# Designing a nanobody against an HK97 gp10 family phage protein

The target is a phage protein of the HK97 gp10 family, and the sequence here may be just one domain of it.

Target sequence: MAKKGWTFRPTEFMHQVEEDLVEMQKEMVLYALTRVIFESPVDSGAYRANNRISVGSPDYSSDPSAGNPNIPKGAMDQETYNREAQKIVALGPYSVAYVQNNIIYGTAIEHGHSGQAAQGVYGIVSNDLRQRYGS

The binding site is mostly helical, with charged, aliphatic and aromatic side chains and a short adjoining loop. The binder is a 118-residue nanobody, numbered sequentially along its chain.

Starting nanobody: EVQLQESGGGLVQAGGSLRLSCAASGSILSKNPVGWYRQAPGKQREVVAVIYRSGSTLYVDSVKGRFTISRDNAKNTVYLQMNSLKPEDTAVYYCNVLELSPSLNPEWGKGTLVTVSS

Backbone model:
């Protein structure tokens, strides 16, 4: 080296790395939420309205009475999106985020037992995420 | 504060094209997922296209293959190229960040009117 040493603050470097990780996670989670909403089959709208985000631990709750059947498949369920997306404010650089749906017939939907989602919902979105954000 | 300004709307015949622009002060359009929304008379405002920080895009089914969202980070501007327009695309179009909560949202702009005649 031409001069004695270099100086940087490891804490400042780690904060920048941590901020970049959080922003990438936020994008991945929001993209996933939007995709599962768009791919969700719609009858009463309950399945679509039960897509959930959680941070730190899974959310196993469901509300079978939720849903807006007047929003067609492939359109945004804005109420569901708004309620769930704001949970990303809890994301830290090393947080685990969950995107899940606990409605009791979700397994049947994933195995193609709904004509509107013949290829499932979460499986398709998981593959899309891997292609876009994976190596 | 942050202000959003939509432009590029107008009257167009069915099958025609328009390019909408969304500008903002600051960096809000480069740091967030950005959506184009539309509101037809008597209907709720709905998202039609989203672009993410990475450049990934999503579209509602009714506009797939016809609309293209893009972003120019150097100009802090988001665009919506609308091709093969149909009368049902008639609406006021707005841009905004994909809504997180009332306290985090910039105020909506005035929008830009798109009228598609048959």
């Amino acid at each position: 080296m031409a001069k004695k040493g270099w100086t940087f603050r490891p804490t400042e470097f780690m904060h920048q790395v941590e901020e970049d990780l959080v922003e990438m996670q936020k994008e991945m989670v929001l993209y996933a939420l939007t995709r599962v909403i768009f791919e969700s089959p719609v009858d009463s709208g309950a399945y679509r309205a039960n897509n959930r985000i959680s941070v730190g631990s899974p959310d196993y709750s469901s509300d079978p009475s939720a849903g807006n059947p007047n929003i067609p498949k492939g359109a945004m369920d804005q109420e569901t999106y708004n309620r769930e997306a704001q949970k990303i404010v809890a994301l830290g650089p090393y947080s685990v985020a969950y995107v899940q749906n606990n409605i009791i017939y979700g397994t049947a939907i994933e195995h193609g037992h709904s004509g509107q989602a013949a290829q499932g919902v979460y499986g398709i979105v998981s593959n899309d995420l891997r292609q876009r954000y994976g190596s | 504060e942050v202000q959003l300004q939509e432009s590029g709307g107008g009257l167009v015949q069915a099958g025609g094209s328009l390019r909408l622009s969304c500008a903002a002060s600051g960096s809000i359009l480069s740091k967030n997922p950005v959506g184009w929304y539309r509101q037809a008379p008597g209907k709720q405002r709905e998202v039609v296209a989203v672009i993410y920080r990475s450049g990934s895009t999503l579209y509602v089914d009714s506009v797939k293959g016809r609309f293209t969202i893009s972003r120019d980070n150097a100009k802090n501007t988001v665009y919506l190229q609308m091709n093969s327009l149909k009368p049902e695309d008639t609406a006021v179009y707005y841009c905004n960040v994909l809504e997180l909560s009332p306290s985090l949202n910039p105020e909506w702009g005035k929008g830009t009117l798109v009228t598609v005649s048959s």

All structures and outcomes below are computed predictions, untested by experiment.

In the starting design, CDR2 lies along the target helix running from E23 to F38. Framework residues V47, V60 and D61 meet the target's G74–M76 loop, and L98 in CDR3 reaches target Y81. Each mutant is built from the best design so far and compared with it. Mutations always refer to the nanobody.

## CDR2 and the E23–F38 helix

R53D+T57F makes predicted binding much weaker. R53 forms a salt bridge with target E23 and a backbone hydrogen bond to E27, while T57 only grazes Y31 and R132. The mutant cannot be placed reliably on the target. Aspartate beside two glutamates is a plausible cause, but the bulky phenylalanine may contribute too.

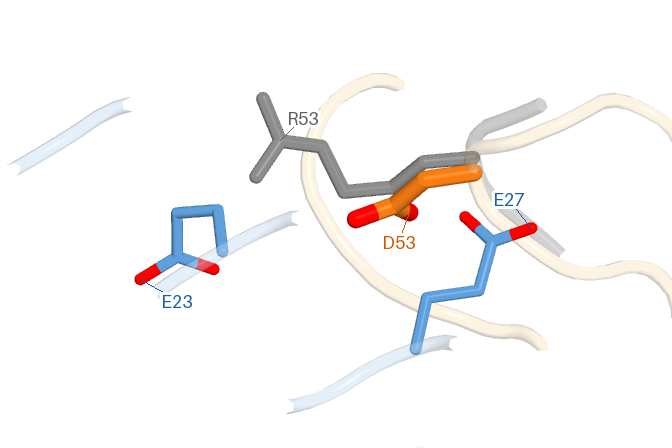
R53D near target E23 and E27, laid onto the earlier design's pose, with the old side chain gray, the new one orange and target residues blue. The close-ups each come from a single predicted structure, whose polar contacts are dashed; some don't hold up in repeat predictions, and the text doesn't count them.

With L58D, binding drops sharply, per the model. L58 rests against target Y31, T34 and R35, and the mutant has no dependable pose. Aspartate could in principle pair with R35, but in this design the lost nonpolar surface seems to matter more.

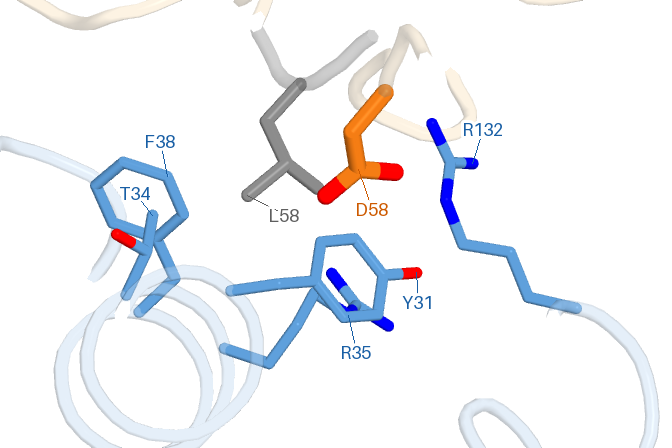
L58D with target Y31, T34, R35, F38 and R132.

Next to the best design so far, the S54K mutant is predicted to bind worse. S54 hydrogen-bonds to target E27 through both backbone and side chain. Lysine might seem a natural partner for glutamate, yet no convincing pose emerges, which suggests that the short hydroxyl contact fits better than a long, charged side chain.

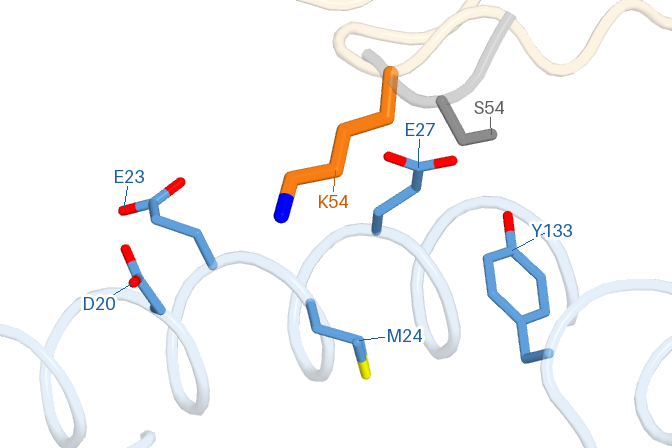
S54K with target D20, E23, M24, E27 and Y133.

For modelled binding, S56L is about neutral. Serine touches target Y31, and leucine extends that contact to R132 and Y133. There is room for a larger side chain here, although the extra contact brings no clear gain.

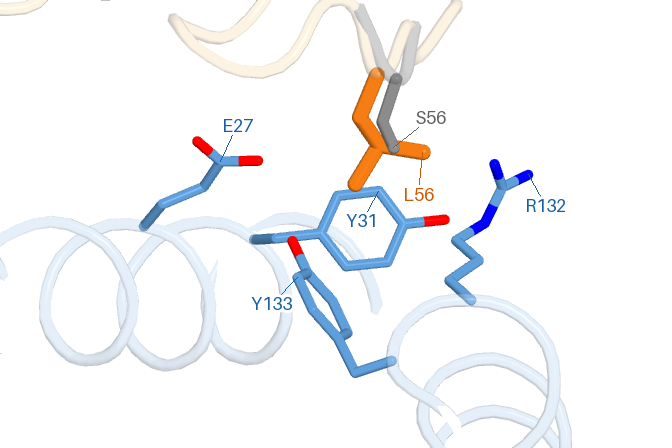
S56L with target E27, Y31, R132 and Y133.

Y52Q makes predicted binding far weaker. The Y52 ring lies across target E27, L30 and Y31, and its hydroxyl hydrogen-bonds to T34. The glutamine mutant finds no reliable pose. Glutamine can still form hydrogen bonds, so the broad aromatic face is probably what it fails to replace.

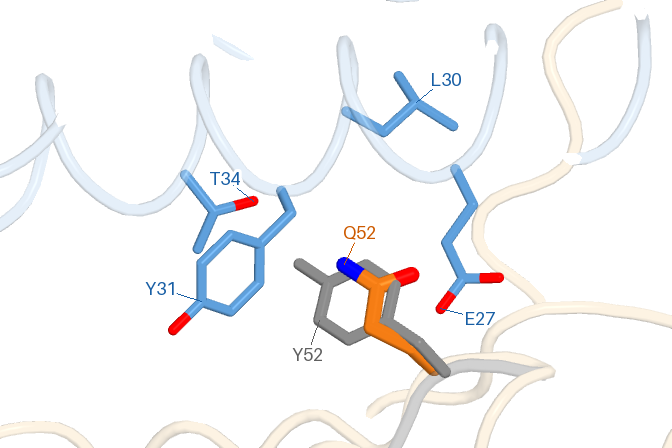
Y52Q with target E27, L30, Y31 and T34.

With S56K+L98V, computed binding falls steeply. S56 in CDR2 and L98 in CDR3 each touch a target tyrosine, Y31 and Y81 respectively, and the mutant's placement is uncertain. Lysine may be repelled by nearby R132, or valine may be too short to reach Y81. This mutant cannot separate the two.

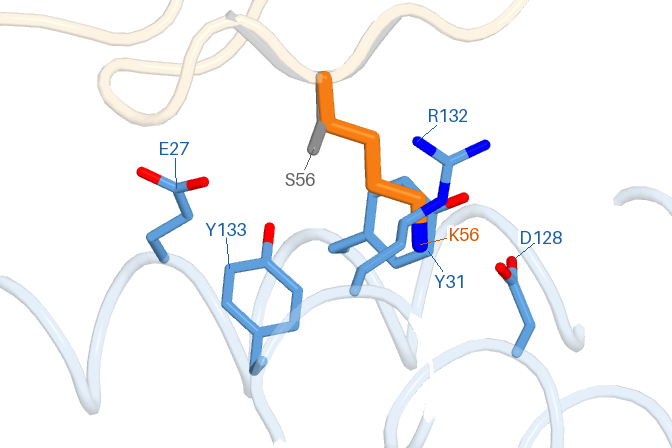
S56K laid onto the earlier design's pose, with target E27, Y31, D128, R132 and Y133.

Compared with the best design so far, the L58F mutant is expected to bind far worse. Leucine's fit against target Y31, T34 and R35 gives way to an uncertain pose. Hydrophobicity alone is apparently not enough, and a rigid ring may be the wrong shape for this space.

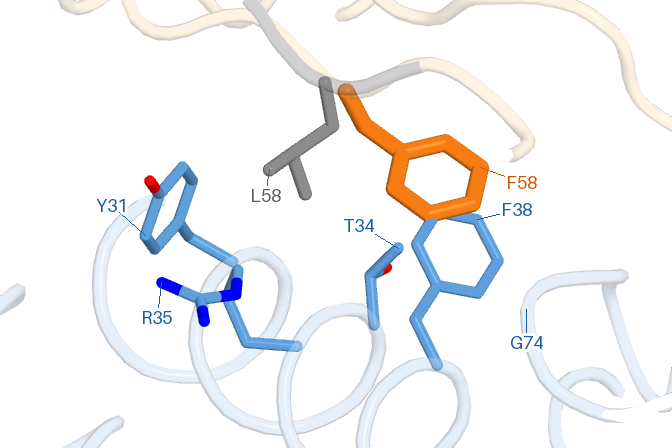
L58F laid onto the earlier design's pose, with target Y31, T34, R35, F38 and G74.

For predicted binding, Y52H is detrimental, though less so than Y52Q. Again there is no trustworthy pose. Histidine keeps a flat ring, but a smaller and more polar one, which probably covers target L30 and Y31 less well than tyrosine does.

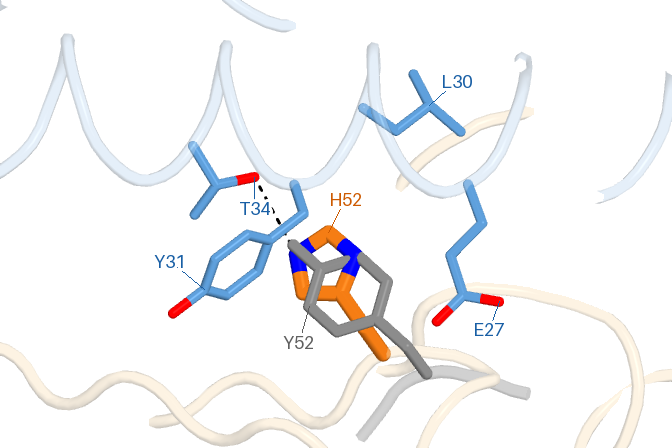
Y52H with target E27, L30, Y31 and T34.

L58S makes modelled binding much weaker, and the mutant cannot be positioned with confidence. Serine adds neither charge nor bulk, so the likeliest explanation is the loss of leucine's packing against target Y31, T34 and R35.

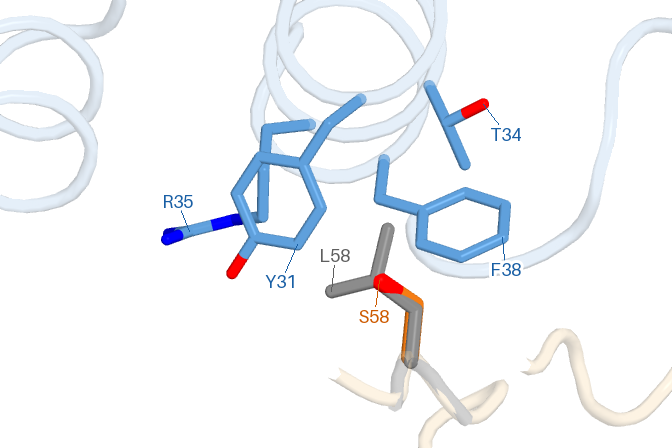
L58S laid onto the earlier design's pose, with target Y31, T34, R35 and F38.

With Y52F+S56V, binding rises, per the model, and this mutant becomes the best design so far. F52 keeps the ring contacts with target E27, L30 and Y31 but gives up the hydrogen bond to T34, which therefore looks dispensable. V56 keeps Y31 and adds R132. Both mutations make the surface less polar, which may suit the patch around Y31, but neither can be credited alone.

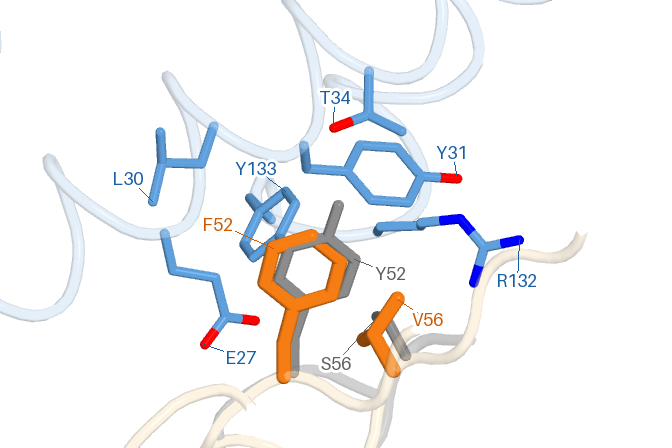
Y52F+S56V with target E27, L30, Y31, T34, R132 and Y133.

## CDR3 and target Y81

Next to the best design so far, the L98M mutant is predicted to bind better, and it is carried forward with F52 and V56. In the Y52F+S56V design, L98 only brushes target Y81. M98 settles against that tyrosine and forms a hydrogen bond to it involving the backbone, while neighboring E99 gains contact with target L30 and I88. The longer, more flexible methionine may let CDR3 seat more closely.

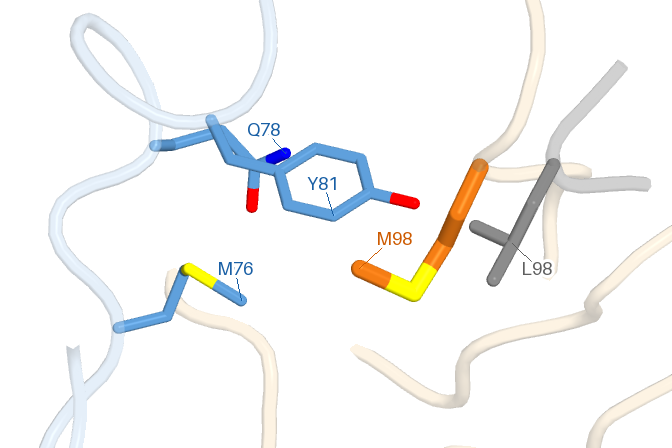
L98M with target M76, Q78 and Y81.

## The helix from E27 to F38

For computed binding, L58D+S103E is about neutral, and it is not kept. Position 58 trades leucine's packing for a salt bridge with target R35 and contact with F38. Position 103, in CDR3, makes no lasting target contact as either residue. Elsewhere, R53 regains a backbone hydrogen bond to target E27 and V56 reaches Y133, but the nanobody's K64 comes close to the like-charged R35.

L58D alone was very costly in the starting design. The three mutations adopted since may hold the nanobody in place well enough for the salt bridge to form, though a role for S103E cannot be excluded.

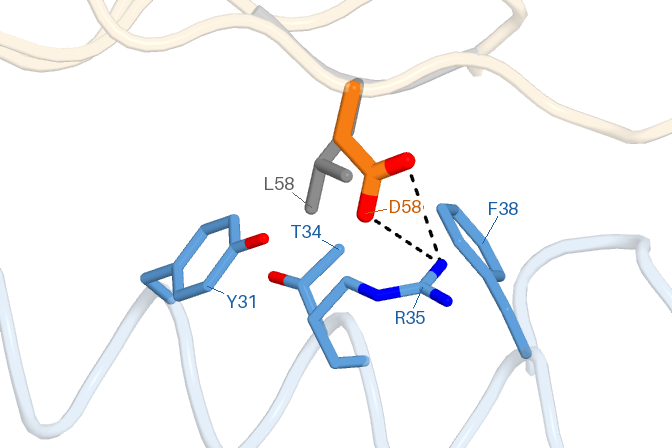
L58D with target Y31, T34, R35 and F38.

S54G makes predicted binding weaker. Glycine keeps the backbone hydrogen bond to target E27 but loses the side-chain one, and a new contact between the nanobody's L100 and target N82 does not compensate. Together with S54K, this points to the serine hydroxyl as useful, although glycine may also loosen the loop.

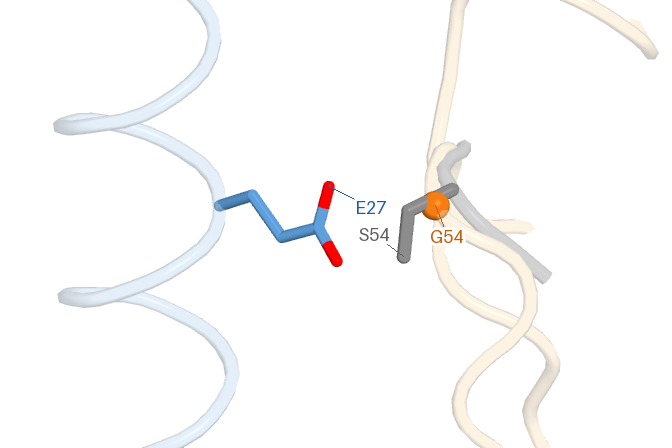
S54G with target E27.

With L58E, modelled binding drops. Glutamate still touches target Y31 and R35, hydrogen-bonds to Y31 and forms salt bridges with both R35 and R132. However, the T34 contact disappears, and E99 in CDR3 loses target L30 and I88. The new charge pairs apparently fail to repay the lost packing and the cost of taking a carboxylate out of water.

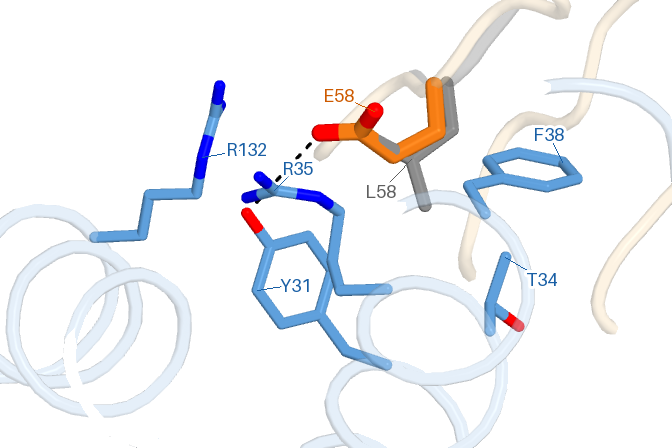
L58E with target Y31, T34, R35, F38 and R132.

Against the best design so far, the Y59V mutant is expected to bind about equally well, and it is not adopted. Either residue at this CDR2 position only skims target F38. In CDR3, L100 takes over from E99 against target L30 and I88, a distant shift that the contacts at position 59 do not explain.

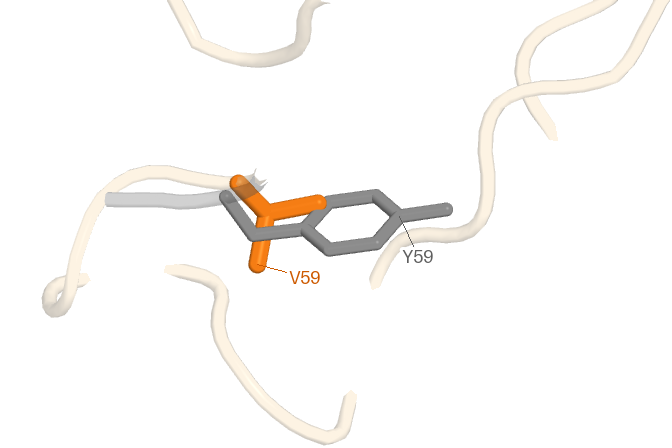
Y59V, with no target residue close enough to be drawn.

## The whole interface

The best design overall is Y52F+S56V+L98M. It is predicted to bind far better than the starting nanobody, with moderate confidence in the modelled interface.

Final nanobody: EVQLQESGGGLVQAGGSLRLSCAASGSILSKNPVGWYRQAPGKQREVVAVIFRSGVTLYVDSVKGRFTISRDNAKNTVYLQMNSLKPEDTAVYYCNVMELSPSLNPEWGKGTLVTVSS

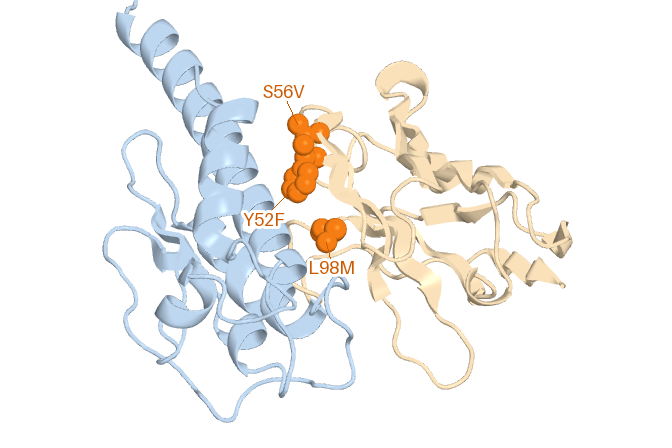
The final complex, with the target pale blue, the nanobody pale orange and the side chains that differ from the start as orange spheres.

The predictions favor a nonpolar CDR2 center around target Y31: a six-membered aromatic ring at 52, a modest aliphatic residue such as valine at 56, and leucine at 58. At the acidic end of the helix, they favor keeping R53 opposite E23 and S54 hydrogen-bonded to E27.

In CDR3, they favor methionine at 98 against Y81. Beside it, E99 pairs with target K26 and touches L30 and I88, while S101 and P102 meet Q86 and N82. These three positions were never varied, nor were the framework contacts with the G74–M76 loop, so their preferences are unknown.

The predictions argue against smaller polar residues at 52, lysine or glycine at 54, and serine or phenylalanine at 58. An acid at 58 can pair with target R35, but no mutant carrying one improves on leucine, so a new salt bridge should be weighed against the packing it replaces.